Biochemist: An arginine on a helix, with other basic residues nearby, marks the site on our target, a VRR-NUC domain-containing protein. The target sequence is: MRAFKVLLYLPLEATIMLERDVVKSIMNMLKKEYPGFWFKTHGGPFQIAGLPDILGCHKGKFIGIEVKLPGKEKNLTQKQKDIINKINLAGGIAFMATSAEYTRRRLHEKFRKTPTIPRRTRRSV

The binder starts as this nanobody: QVQLVESGGGLVQAGGSLRLSCAASRRLDNLDAMAWFRQAPGKEREFVAKIDLVGDTKTYGDSVKGRFTISRDNAEYLVYLQMDSLKPEDTAVYYCAAGFFPFGGFDEGDVIYWGQGTQVTVSS

Computed backbone of the complex, before any changes:
Amino acid sequence: MRAFKVLLYLPLEATIMLERDVVKSIMNMLKKEYPGFWFKTHGGPFQIAGLPDILGCHKGKFIGIEVKLPGKEKNLTQKQKDIINKINLAGGIAFMATSAEYTRRRLHEKFRKTPTIPRRTRRSV
Amino acid sequence: QVQLVESGGGLVQAGGSLRLSCAASRRLDNLDAMAWFRQAPGKEREFVAKIDLVGDTKTYGDSVKGRFTISRDNAEYLVYLQMDSLKPEDTAVYYCAAGFFPFGGFDEGDVIYWGQGTQVTVSS
């Protein structure tokens, strides 16, 4: 068998997007642009049901990111929604994301302070 | 704890317009979506409109598309529902709602905070 026949039978990996590839892309972006502590939640024998795929801490905020493939956003389970709700209600930041660019945009908005400008409530004294 | 307060309801003639407002009692920095639901007498509560607070995606129920417009004012922590070309079947109590899910099938189970409701009555 010549090497050319082996190459002709290989599938094109570039046409298959897996959720783990999206997770890796988001993790790479987070480590470069959002300094803190970041980890993936796979492989624990005591994992809580619905735990986000990515957990971390940035600027004192607990952050959870549930990852879905683009076009599969409706695959978010009720247990995943419940955990996202719990994190947000506790003062953390949690959301579902489909790409590193989407994640960057969401974190930019969440960490952008909207100033409450005291000058709009000027004293008349 | 966030409280939502609706205003702008009332009586209007068919073909008329109303603008509903929803004000939050506290900052909504962590909320991802706000929505309007309505409940007519003897009917189940139904979805009317949603706006994503991160990004600019707006979603409407089929019965109100082209007649209703959802918008927000970030400086005032306000969400609006502009209701044009009103019909008697639009008569309902309208509820403001907020939650953390900007995507997908938005239903009552996705709502974290509810307003108390405001009555809209459209006379024929």

How do they meet?

Structural biologist: Every structure and outcome here is computed, and none is measured. Numbering runs sequentially along each chain, not by an antibody scheme. That arginine is target Arg106, which joins Lys110 in forming salt bridges with binder Asp32 in CDR1. The binder's CDR3 lays three phenylalanines against the target. Each step mutates the template, meaning the best design so far.

Biochemist: Binder Ile112 in CDR3 rests against target Asn85. What does I112V do?

Structural biologist: It ranks about the same, so the template stays. The shorter valine meets target Leu89 instead, apparently an even trade.

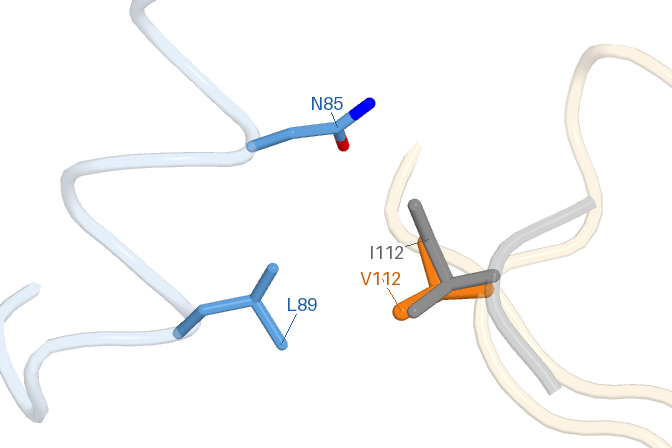
I112V beside target Asn85 and Leu89, with the old side chain gray, the new one orange and target residues blue. Dashes in these pictures mark polar contacts in a single prediction; the description keeps to bonds found in a majority of the models.

Biochemist: In the binder's CDR2, Val54 contacts target Arg106 and Glu109, while Gly55 has no steady partner. What about V54L+G55D?

Structural biologist: The pair is predicted to stabilize the complex greatly and becomes the template. Leu54 adds target Tyr102 and Arg105 to valine's contacts, and Asp55 forms a salt bridge with Arg105. The pose shifts, and binder Asp52 pairs with target Arg106. Longer reach and added negative charge plausibly suit this basic helix, though neither mutation can be credited alone.

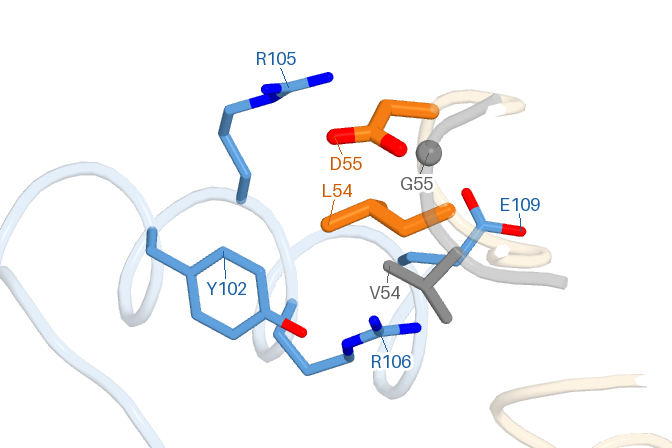
V54L+G55D with target Tyr102, Arg105, Arg106 and Glu109.

Biochemist: And D107G+I112L? Binder Asp107 grazes target Lys81, and Ile112 still lies against target Asn85.

Structural biologist: The ranking hardly moves, and neither is kept. Gly107 has no steady contact, and Leu112 meets target Leu89. In the shifted pose, binder Phe100 leaves target Asn85 and Leu89, so the packing seems rearranged without net benefit.

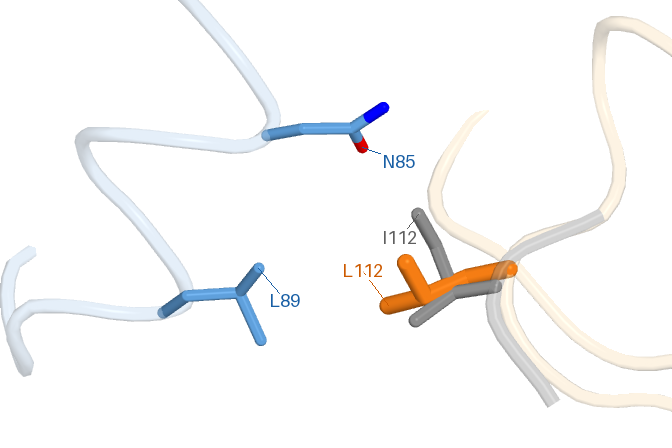
I112L with target Asn85 and Leu89.

Biochemist: Binder Phe100 covers target Asn85, Asn88 and Leu89, while binder Phe103 covers target Glu73, Met96 and Tyr102. How does F100I+F103S fare?

Structural biologist: It ranks far lower and is dropped. No reliable pose emerges, so I can't describe new contacts. Losing two broad rings probably removes much of the packing, but this step cannot show which matters more.

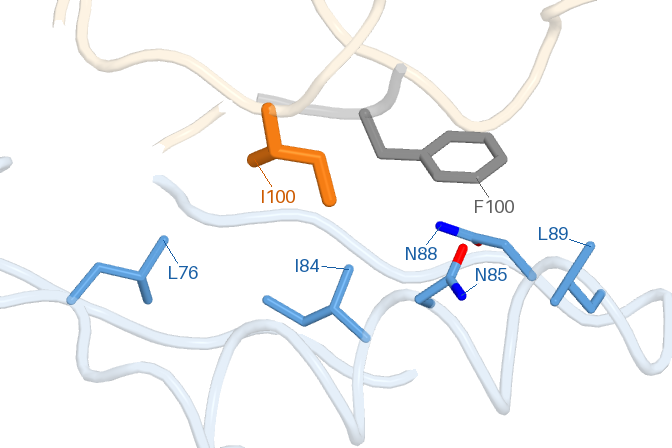
F100I with target Leu76, Ile84, Asn85, Asn88 and Leu89.

Biochemist: In CDR1, binder Asp29 just brushes target Lys110. What happens with D29S?

Structural biologist: That ranks higher and is carried forward. Ser29 has no lasting contact with the target, so the contacts don't explain the gain.

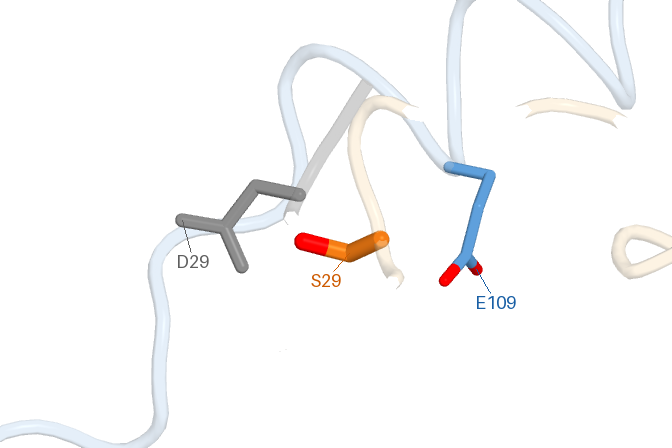
D29S with target Glu109.

Biochemist: Binder Leu53 in CDR2 lacks a steady target partner. What does L53T bring?

Structural biologist: It is predicted to stabilize the complex and joins the template. The pose shifts, and Thr53 lightly touches target Arg106. A small polar side chain may sit more comfortably than leucine beside that charge.

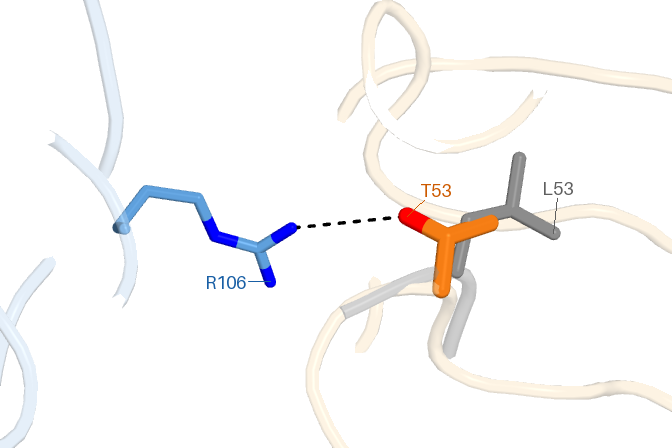
L53T with target Arg106.

Biochemist: In this template, binder Asp55 only grazes target Arg105. Suppose it becomes neutral, with D55N?

Structural biologist: The rank is essentially unchanged, and aspartate stays. Asn55 brushes target Tyr102 and Arg105. Binder Ser29 gains packing and a hydrogen bond with target Glu109, and the backbone of binder Leu54 hydrogen-bonds to Arg105. The charge at position 55 looks dispensable here.

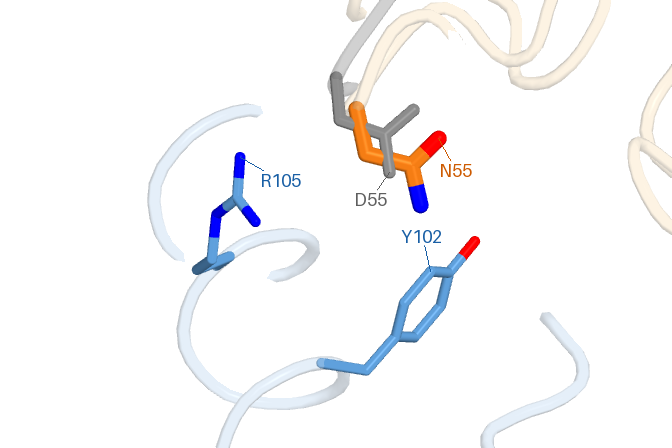
D55N with target Tyr102 and Arg105.

Biochemist: And D55E, lengthening the same acid beside target Arg105?

Structural biologist: Again level, so the template holds. Glu55 lies against Arg105 and forms a salt bridge. The cost of ordering and desolvating a flexible charged side chain may cancel that attraction.

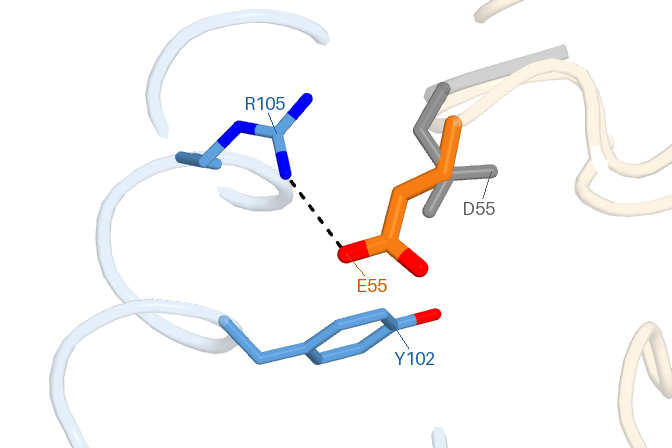
D55E with target Tyr102 and Arg105.

Biochemist: Binder Tyr113 in CDR3 makes glancing contact with target Leu89. What of Y113F?

Structural biologist: It ranks alongside the template and isn't adopted. Phenylalanine keeps the same faint contact, suggesting that the hydroxyl contributes little.

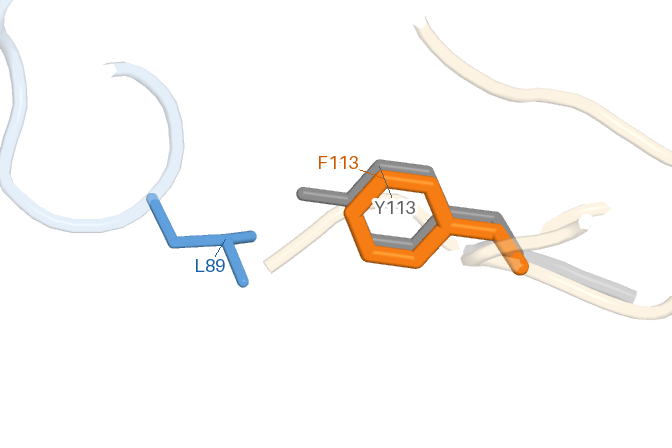
Y113F with target Leu89.

Biochemist: Binder Asp52 has that salt bridge with target Arg106. How does D52L come out?

Structural biologist: It is predicted to destabilize the complex severely, so Asp52 remains. Leu52 finds no steady partner, and binder Leu54 loses contact with target Glu109. The likely problem is that a hydrocarbon cannot balance the arginine's charge as a carboxylate does.

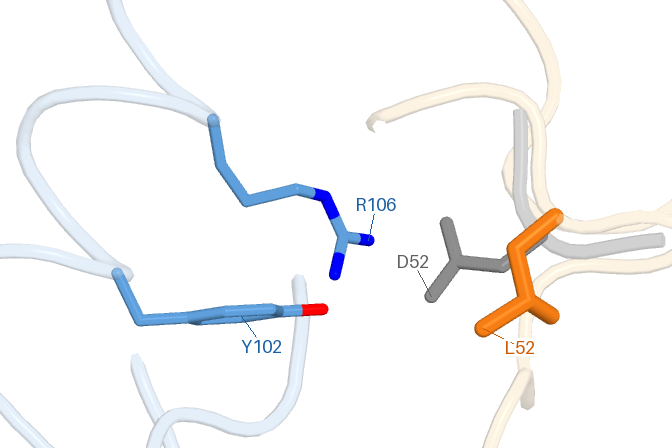
D52L with target Tyr102 and Arg106.

Biochemist: Binder Leu31 in CDR1 skims target Arg106 and Lys110. What about L31F?

Structural biologist: This step ranks higher and gives a new template. Phe31 skims the same two residues, so the contacts offer no clear reason. Binder Leu54 loses target Glu109 here too, which suggests that contact is expendable.

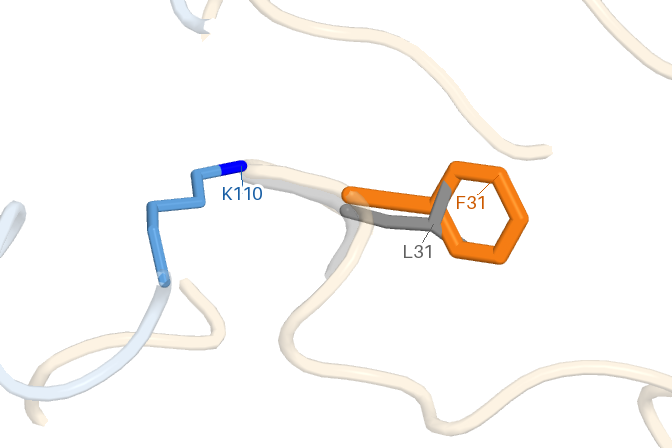
L31F with target Lys110.

Biochemist: Binder Phe101 nestles against target Leu76, Lys81, Ile84 and Asn85, whereas binder Glu108 has no steady contact. What does F101N+E108P do?

Structural biologist: The pair ranks lower and is set aside. Asn101 only grazes Leu76 and Lys81, and Pro108 has no regular partner, although binder Ile112 gains target Leu89. A small amide probably covers that largely nonpolar patch poorly, but proline could also disturb the loop.

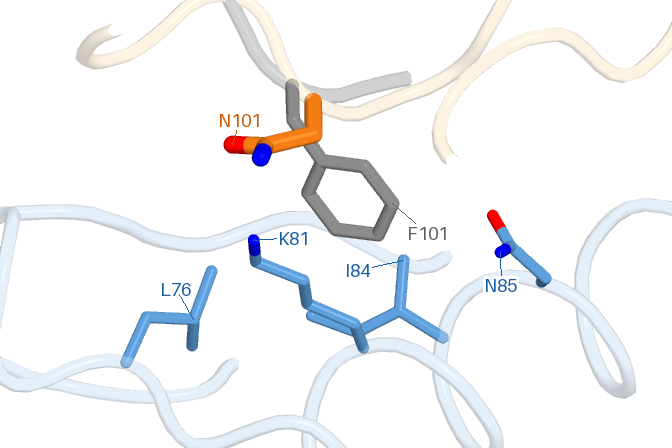
F101N with target Leu76, Lys81, Ile84 and Asn85.

Biochemist: What if F103W enlarges the binder ring lying on target Glu73, Met96 and Tyr102?

Structural biologist: Predicted stability is about the same, and phenylalanine stays. Trp103 keeps Glu73 and Met96 but loses Tyr102. The surface seems to tolerate a larger ring without rewarding it.

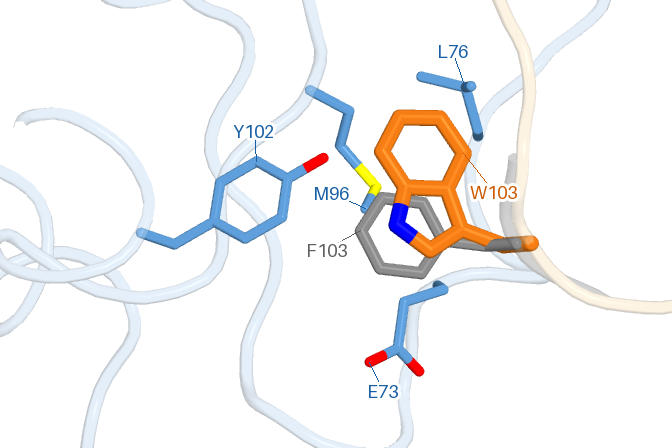
F103W with target Glu73, Leu76, Met96 and Tyr102.

Biochemist: Binder Leu54 now sits against target Tyr102, Arg105 and Arg106. How about L54F?

Structural biologist: That mutation ranks far lower and is discarded. Phe54 keeps those partners and adds target Glu109, yet hydrogen bonds vanish elsewhere: binder Arg27 to the target Arg112 backbone, the binder Asn30 backbone to target Lys110, and binder Thr53 to target Arg106. A bulky ring may keep the neighboring loops from seating properly.

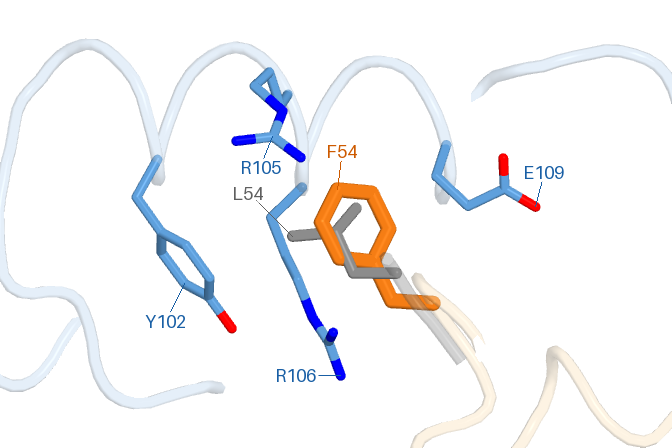
L54F with target Tyr102, Arg105, Arg106 and Glu109.

Biochemist: Y113G removes the binder side chain that brushes target Leu89. What follows?

Structural biologist: Little change in rank, and none to the template. Gly113 has no steady contact, and binder Ile112 comes away from target Asn85. Since phenylalanine and glycine both serve, position 113 appears peripheral.

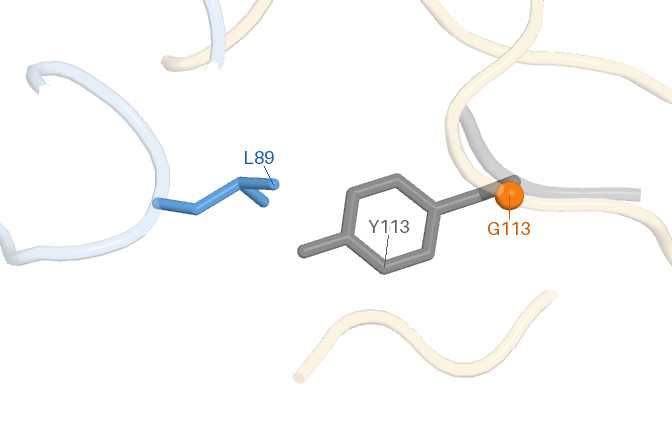
Y113G with target Leu89.

Biochemist: And L54Y, at the binder leucine touching target Tyr102, Arg105 and Arg106?

Structural biologist: It is predicted to destabilize the complex greatly, so leucine is retained. Tyr54 touches the same residues, leaving the drop unexplained by contacts alone. With phenylalanine also faring badly, I infer that a large, flat ring fits poorly there.

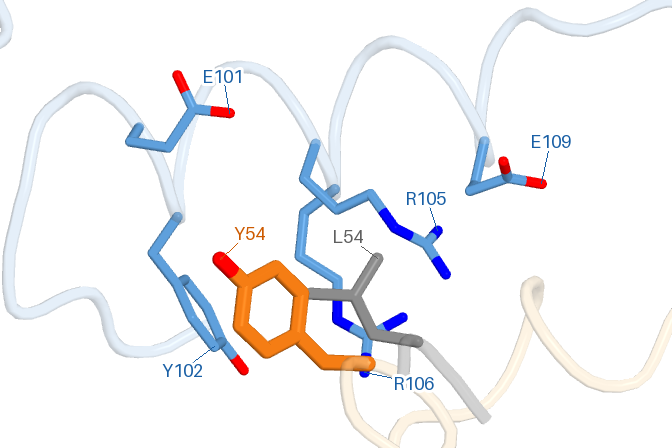
L54Y with target Glu101, Tyr102, Arg105, Arg106 and Glu109.

Biochemist: Which design comes out best overall?

Structural biologist: The one carrying D29S+L31F+L53T+V54L+G55D. It ranks far higher than the start, and its interface is predicted with confidence. Its sequence is: QVQLVESGGGLVQAGGSLRLSCAASRRLSNFDAMAWFRQAPGKEREFVAKIDTLDDTKTYGDSVKGRFTISRDNAEYLVYLQMDSLKPEDTAVYYCAAGFFPFGGFDEGDVIYWGQGTQVTVSS

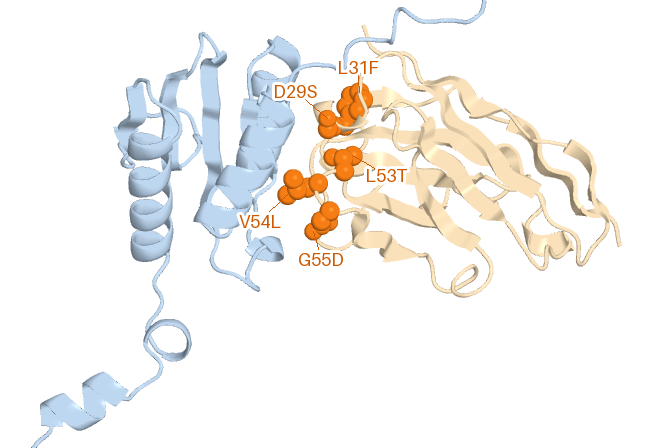
The final complex, with the target pale blue, the binder pale orange and side chains that differ from the start as orange spheres.

Biochemist: So what does this target want from a binder?

Structural biologist: The predictions favor acidic and polar partners around target Arg106: binder Asp32 and Asp52 for salt bridges, and Thr53 for a hydrogen bond. Beside them, they favor leucine at binder position 54, lying across target Tyr102, Arg105 and Arg106. In CDR1, Ser29 and Phe31 are preferred for unclear reasons, while Arg27 and Asn30 supply modelled hydrogen bonds.

In CDR3, they favor aromatic rings: Phe100 on target Asn88, Phe101 on the patch around target Leu76 and Ile84, and phenylalanine or tryptophan at 103 over target Met96. The case for keeping those rings rests on paired mutations, so their individual shares are uncertain. Binder Asp110 also pairs with target Lys81, though no step tests it.

Binder positions 55, 112 and 113 look tolerant of the substitutions tried. The predictions argue against replacing the acid at 52 with a hydrophobic residue, putting an aromatic ring at 54, or trading the CDR3 phenylalanines for smaller side chains.